Reshaping a nanobody against a sigma-70 region 4 domain protein

A binding site that mixes oily and charged side chains poses two problems at once. The binder has to cover the nonpolar surface closely, yet any charge it buries needs a partner to replace the water it displaces. The target here, an RNA polymerase sigma-70 region 4 domain-containing protein from the Terrabacteria group, presents such a site: a mostly helical surface where tryptophan, methionine and isoleucine lie among arginines and glutamates. All structures and binding changes described here are predictions of a computational model, not experimental observations.

Target sequence: MDVTRKRARAWLRMCSRIELDRAMEEARLTEQQREVIELMFTRGLSVVAIKLRCNMDESTVKRILARSYDKIYNVIM

Starting nanobody: QVQLVESGGGLVQAGGSLRLSCAASGRTDSLRAMGWFRQAPGKEREFVAAIILQIDFTYYADSVKGRFTISRDNAKNTVYLQMNSLKPEDTAVYYCAAGRPGMLRYSAASKYAYWGQGTQVTVSS

Residues are numbered sequentially along each chain, not by an antibody scheme. The nanobody starts out meeting the target through R32 in CDR1, residues 55 to 59 in CDR2, and residues 102 to 107 in CDR3. Substitutions are always in the binder. Each mutant is compared with the parent sequence, meaning the best design so far.

We begin with R32H and Y106I. Binder R32 forms a salt bridge with target E19, while Y106 hydrogen-bonds to target W11, pairs backbone to backbone with I76, and rests on I76 and M77. The mutant is predicted to roughly match the parent sequence, which stays in place. H32 still hydrogen-bonds to E19, and I106 gives up W11 but packs on M77 and makes backbone bonds with I76 and M77. Binder L104 also gains contact with V75. Both substitutions may be tolerated, or one may offset the other.

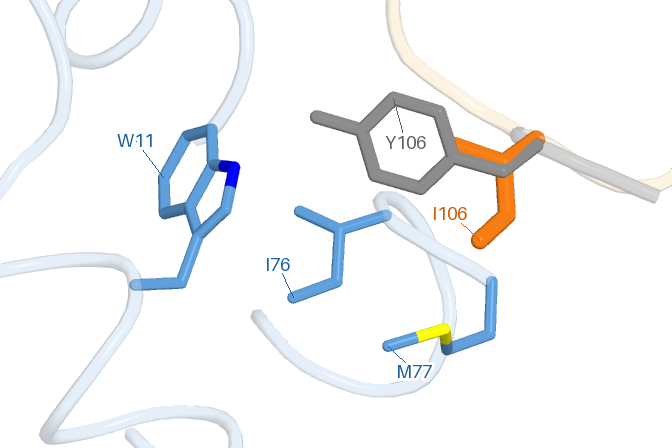
Y106I beside target W11, I76 and M77, with the old side chain gray, the new one orange and the target's residues blue. Only one of the repeated predictions is pictured each time, with dashes for its possible hydrogen bonds; the discussion ignores those that don't recur across predictions.

The next mutant combines I55V, T58M and Y59F in CDR2. I55 lies against target W11 and M14, T58 has a backbone hydrogen bond to R7, and Y59 leans on R7 and M77. With these substitutions, binding is expected to improve, and the mutant becomes the parent sequence. The smaller V55 touches only M14, M58 keeps the backbone bond, and F59 sits against I76 and M77. The loop may fit the nonpolar surface better, but this comparison cannot divide the credit.

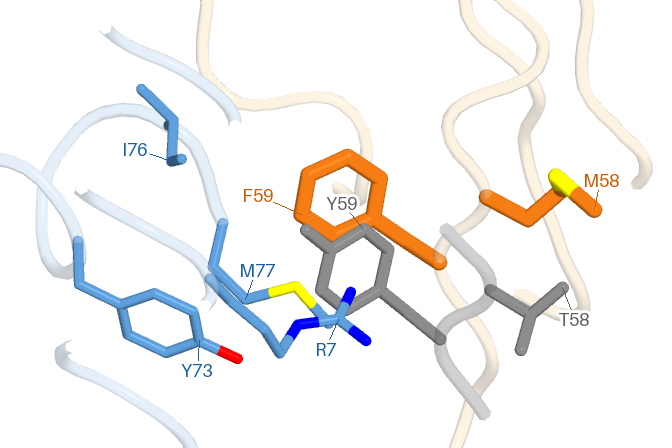
Y59F and T58M with target R7, Y73, I76 and M77.

L104I alters a CDR3 residue nestled among target W11, R22, A23 and E26. Placed in the parent sequence, it shifts predicted binding favorably and is carried forward. I104 keeps those neighbors and adds E19, although binder R105 loses its backbone bonds to V75 and I76. Isoleucine is the same size as leucine but branches nearer the backbone, a shape that probably fits better between the tryptophan ring and the aliphatic stems of the charged residues.

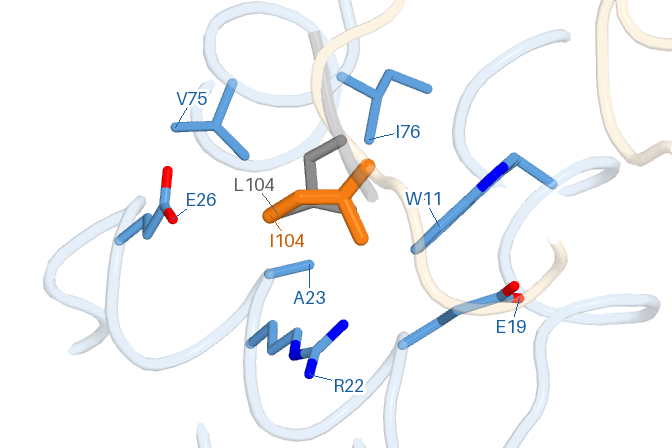
L104I among target W11, E19, R22, A23, E26, V75 and I76.

I104T changes the same position, where isoleucine now contacts target W11, E19, R22, A23 and E26. Under this substitution, computed affinity drops sharply, so I104 stays. Threonine retains W11 and E19 and hydrogen-bonds to E26, but it no longer packs against R22 or A23, and binder R105 slips off V75. A new hydrogen bond apparently cannot pay for the lost nonpolar bulk, even with charges all around.

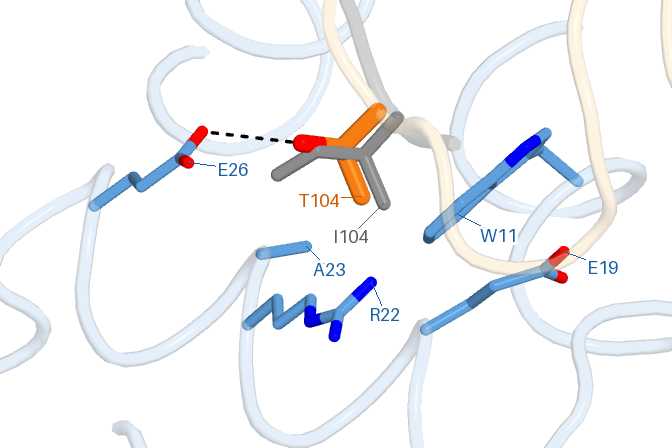
I104T with target W11, E19, R22, A23 and E26.

Y106N replaces the tyrosine that hydrogen-bonds to target W11, packs against W11 and I76, and pairs with the I76 backbone. The mutant is predicted to fall far short of the parent sequence and is dropped. The model cannot place it reliably, so there are no new contacts to read. Since isoleucine was accepted here alongside R32H, the likely problem is that a small polar amide leaves a hydrophobic surface poorly covered.

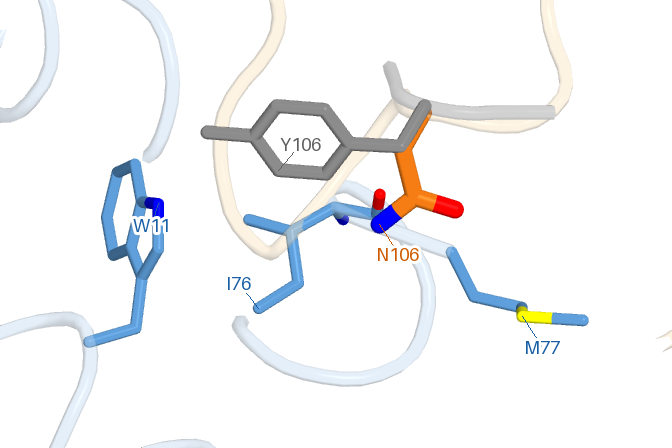
Y106N laid onto the earlier design's pose, near target W11, I76 and M77.

F59Y and S107V come together. In the current model F59 touches target R7 and M77, and S107 hydrogen-bonds to the M77 backbone. Were the binder to take on both, the predicted result would be better binding, and this mutant becomes the parent sequence. The restored Y59 packs on M77, while V107 both bonds to M77 backbone to backbone and packs against it. Extra nonpolar cover for this methionine is a plausible explanation, though neither substitution is tested alone.

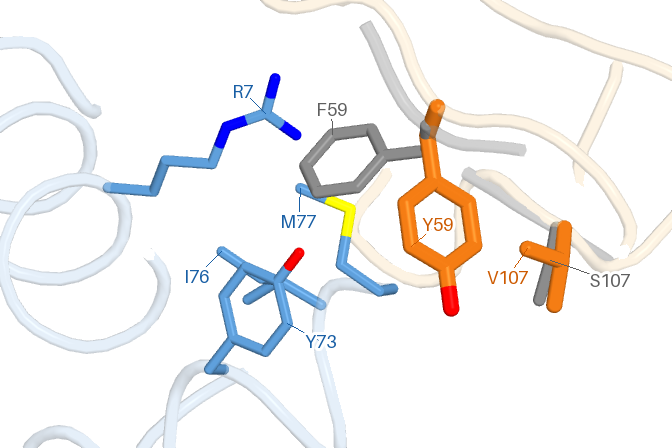
F59Y and S107V with target R7, Y73, I76 and M77.

I104T, R105N and Y106H rewrite a stretch of CDR3. In this parent, I104 contacts target W11, R22, E26 and I76; R105 forms a salt bridge with E26 and rests on V75; and Y106 engages W11 and I76. Together the substitutions shift predicted binding very unfavorably and are discarded. No trustworthy pose emerges. I104T was already costly alone and may suffice to explain this, leaving the share of the other two unclear.

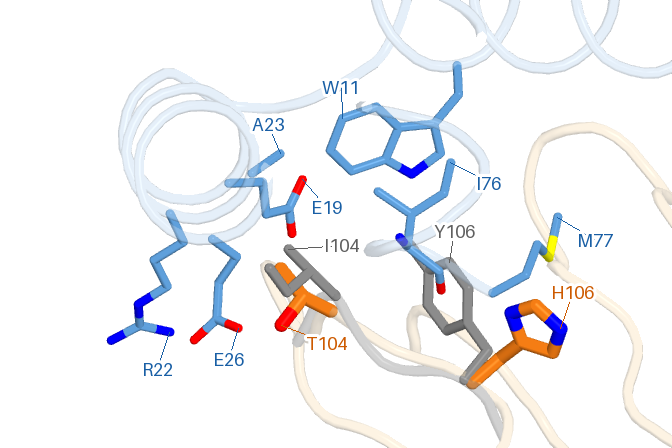
I104T and Y106H laid onto the earlier design's pose, with target W11, E19, R22, A23, E26, I76 and M77.

Y106R puts a long, charged side chain in place of the ring that packs on target I76 and hydrogen-bonds to W11. Modelled affinity moves steeply downward, and the tyrosine stays. The complex has no dependable structure. Arginine has both length and hydrogen-bonding groups, but its charge is probably hard to accommodate beside these hydrophobic residues.

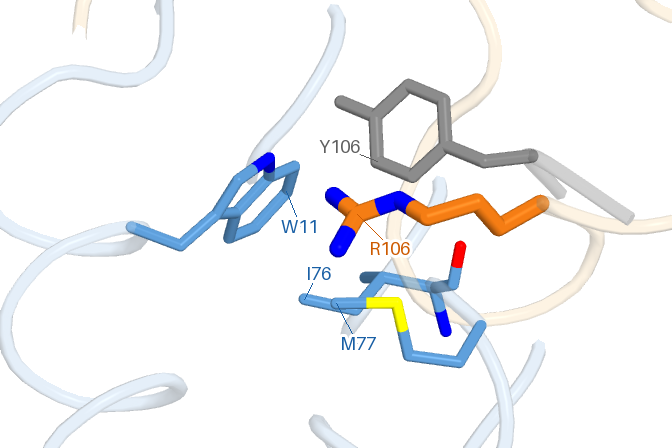
Y106R laid onto the earlier design's pose, near target W11, I76 and M77.

Q54F enlarges a CDR2 residue that only grazes target M14. The mutant is predicted to perform about as well as the parent sequence and is not adopted. F54 does reach W11, M14 and C15, so the contacts alone do not explain the absence of a gain. Touching more of the target need not improve a design.

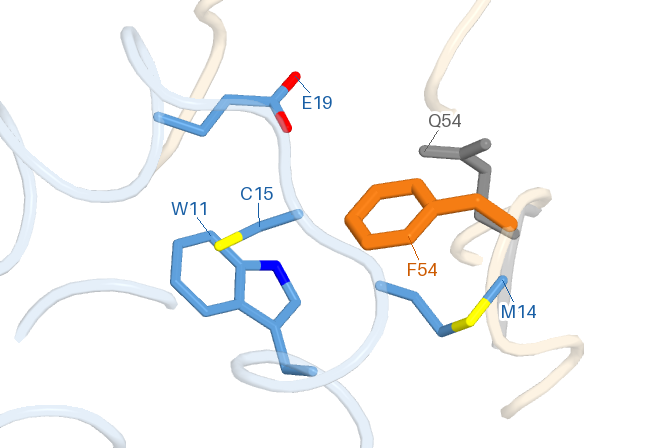
Q54F with target W11, M14, C15 and E19.

V55L, F57L and G102L introduce leucines across CDR2 and CDR3. V55 sits on target M14, F57 covers R7 and A10, and G102 uses its backbone to hydrogen-bond to E19 and R22. Taking on this set would bring a large predicted loss of binding, so the parent sequence stands. The binding geometry becomes uncertain. Crowding at 55 or 102 and the loss of the ring at 57 are all possible causes.

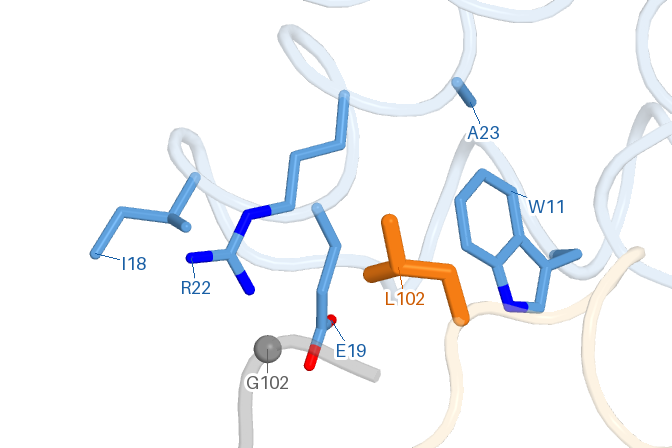
G102L laid onto the earlier design's pose, with target W11, I18, E19, R22 and A23.

V55F and G102Q enlarge the valine on target M14 and the glycine beside E19 and R22. In the parent sequence, the pair pushes computed binding strongly in the unfavorable direction and is not kept. Again the model settles on no convincing arrangement. Either larger side chain could hold its loop away from the target.

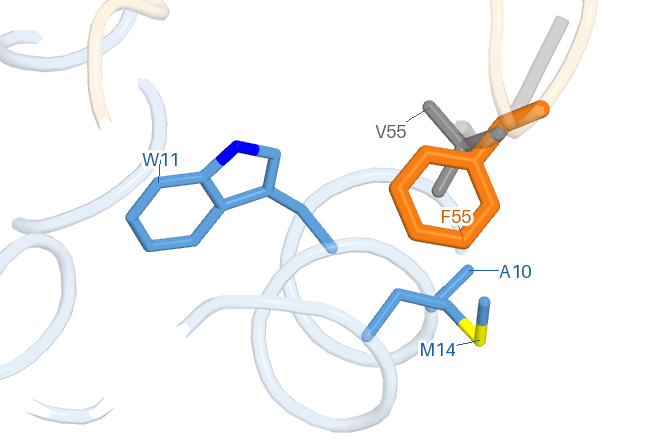
V55F laid onto the earlier design's pose, near target A10, W11 and M14.

I52L is then paired with G102Q. I52, in CDR2, is one of the residues covering target M77, while G102 supplies the backbone bonds to E19 and R22. Predicted affinity falls a long way, and the parent sequence is unchanged. There is no reliable pose to inspect. Suspicion falls on position 102, shared with the previous two mutants, although I52L is not cleared.

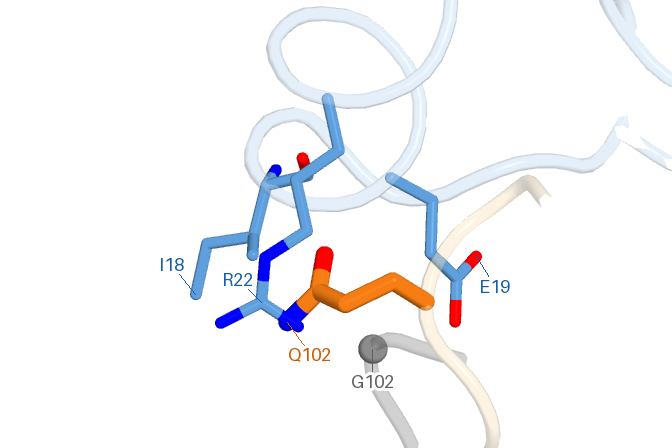
G102Q laid onto the earlier design's pose, with target I18, E19 and R22.

Y59H, G102T and I104M alter the ring on target M77, the glycine at E19 and R22, and the isoleucine against W11, R22, E26 and I76. This mutant is predicted to underperform the parent sequence by a wide margin and is set aside. Its placement is uncertain too. Because it also replaces the glycine, it says little about histidine at 59 or methionine at 104.

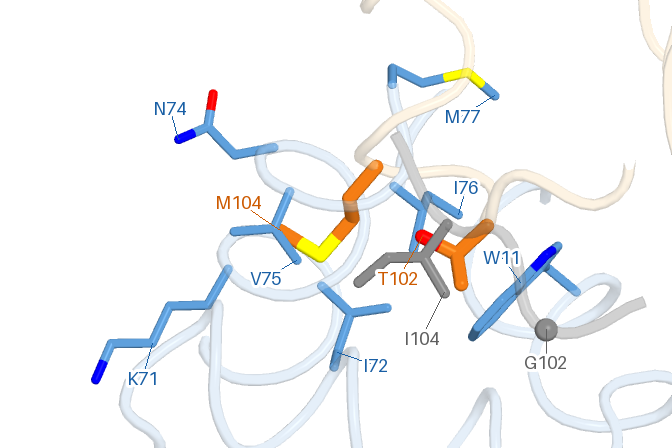
I104M and G102T laid onto the earlier design's pose, with target W11, K71, I72, N74, V75, I76 and M77.

Y106H, now on its own, exchanges the tyrosine at target W11 and I76 for another aromatic residue. The expected result is a severe loss of binding, and Y106 is retained. No pose can be trusted, so a ring that can hydrogen-bond is evidently not enough. With asparagine, arginine and histidine all faring badly, and isoleucine tolerated in an earlier double mutant, the position seems to need substantial hydrophobic surface.

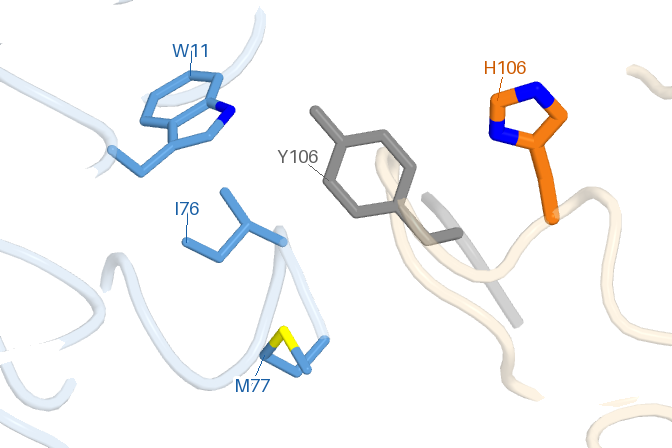
Y106H with target W11, I76 and M77.

I52M, G102L and R105V change the isoleucine on target M77, the glycine bonded to E19 and R22, and the arginine that pairs with E26 and touches V75. The set shifts modelled binding heavily for the worse and is dropped. The model offers no reliable complex. Valine cannot form the salt bridge and leucine may crowd position 102, but their effects cannot be separated from each other or from I52M.

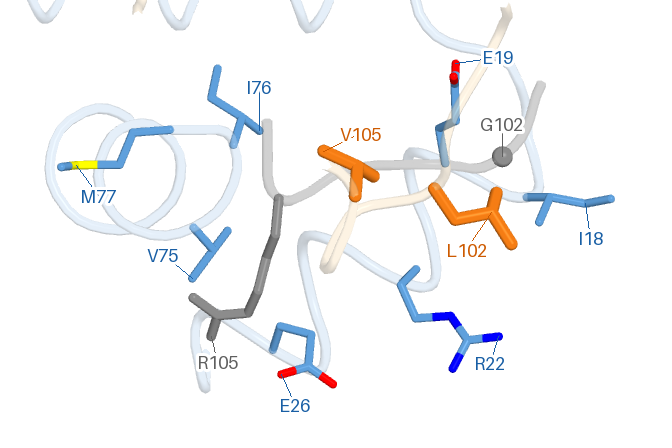
R105V and G102L with target I18, E19, R22, E26, V75, I76 and M77.

Y59W places a larger ring where tyrosine packs against target M77. Under this substitution, predicted affinity declines sharply, so Y59 stays. W59 keeps M77 and adds a hydrogen bond to Y73, and binder F57 gains contact with W11. These contacts do not account for the loss. Both tyrosine and phenylalanine appear in improved designs, so the bulkier indole may be a strained fit.

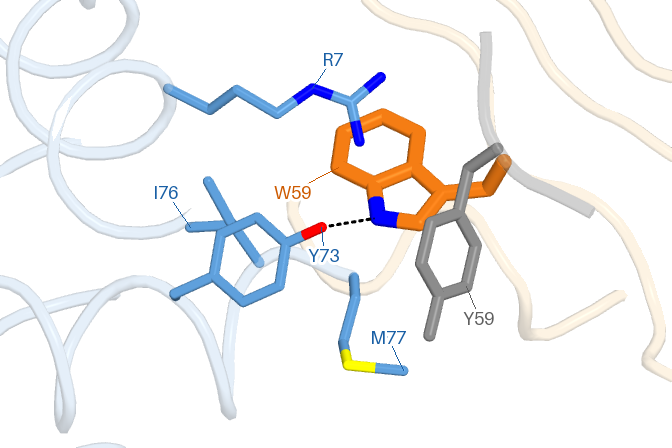
Y59W with target R7, Y73, I76 and M77.

R105Y replaces the arginine that makes the salt bridge to target E26 and lies on V75. The mutant is computed to rank far below the parent sequence and is not kept. Tyrosine hydrogen-bonds to E26 and packs on E26 and V75, but the charge pairing is gone, as is the backbone bond between binder V107 and M77. A neutral hydrogen bond seems a poor replacement here, and the ring may also disturb the loop.

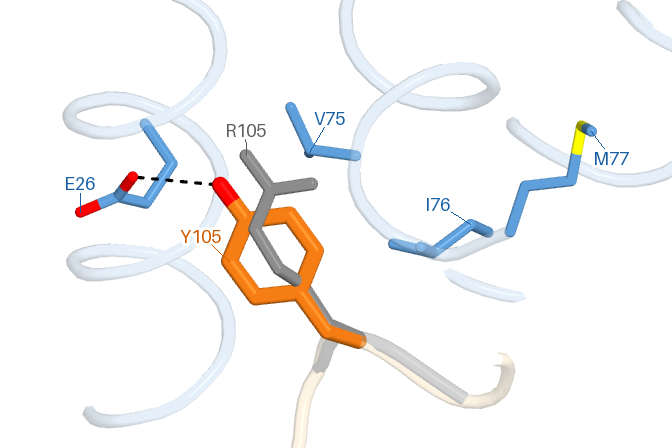
R105Y with target E26, V75, I76 and M77.

V55I returns the starting residue to the position where valine touches target M14. With it, the binder is predicted to bind less well, so V55 stays. I55 regains W11, and binder R32 adds packing against E19, yet neither translates into a benefit. The position appears to prefer the smaller side chain, which suggests that I55V contributed to the earlier CDR2 improvement.

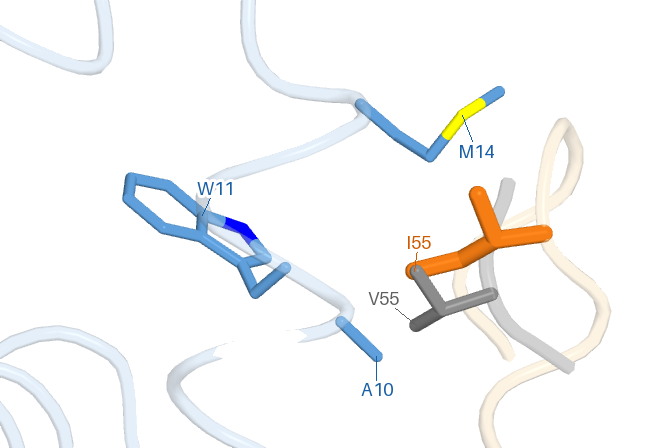
V55I with target A10, W11 and M14.

G102Q, by itself, adds a side chain to the glycine whose backbone bonds to target E19 and R22. Placed in the parent sequence, it greatly weakens predicted binding and is discarded. No dependable pose remains, so this substitution alone could explain the two double mutants that contain it. Glycine probably permits a close approach or a backbone turn that larger residues cannot, consistent with the poor showing of every mutant carrying leucine or threonine here.

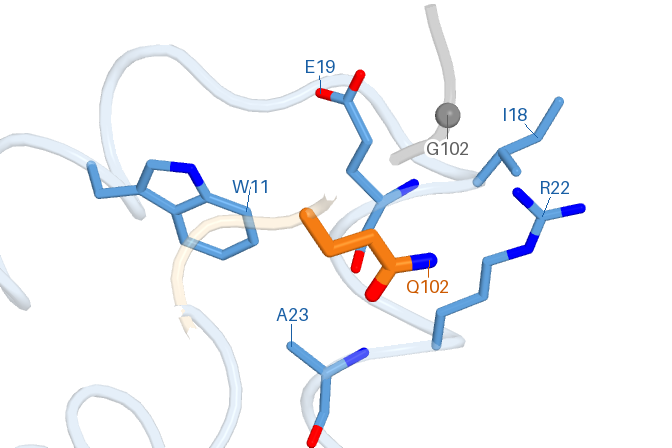
G102Q laid onto the earlier design's pose, with target W11, I18, E19, R22 and A23.

The best design overall carries I55V, T58M, L104I and S107V, with position 59 back at its original tyrosine. It is predicted to bind far better than the starting nanobody, and the model is confident in its interface.

Final sequence: QVQLVESGGGLVQAGGSLRLSCAASGRTDSLRAMGWFRQAPGKEREFVAAIILQVDFMYYADSVKGRFTISRDNAKNTVYLQMNSLKPEDTAVYYCAAGRPGMIRYVAASKYAYWGQGTQVTVSS

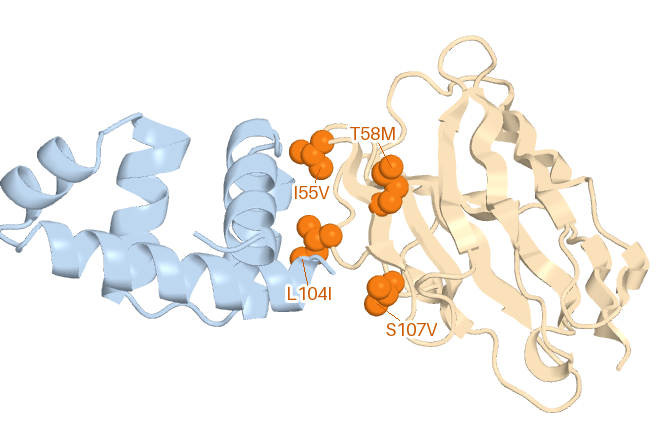
The final complex, with the target pale blue, the binder pale orange and the side chains that differ from the start as orange spheres.

For this target, the predictions favor a closely fitted CDR3. Binder position 102 should be glycine, offering its backbone to target E19 and R22. Position 104 wants a branched hydrophobic residue against W11 and R22, with isoleucine preferred to leucine. Position 105 favors arginine opposite E26, and 106 a largely hydrophobic side chain, such as tyrosine, by W11 and I76.

Around that core, the favored design covers target M77 with binder I52, Y59 and V107, and meets M14 with a compact valine at 55. It also has R32 paired with E19, F57 on R7 and A10, and the backbone of M58 bonded to R7, though these are not tested individually. The predictions argue against any side chain at 102, small polar or charged replacements for the hydrophobic residues at 104 and 106, loss of the charge at 105, and extra bulk at 55 or 59, even when it brings new contacts.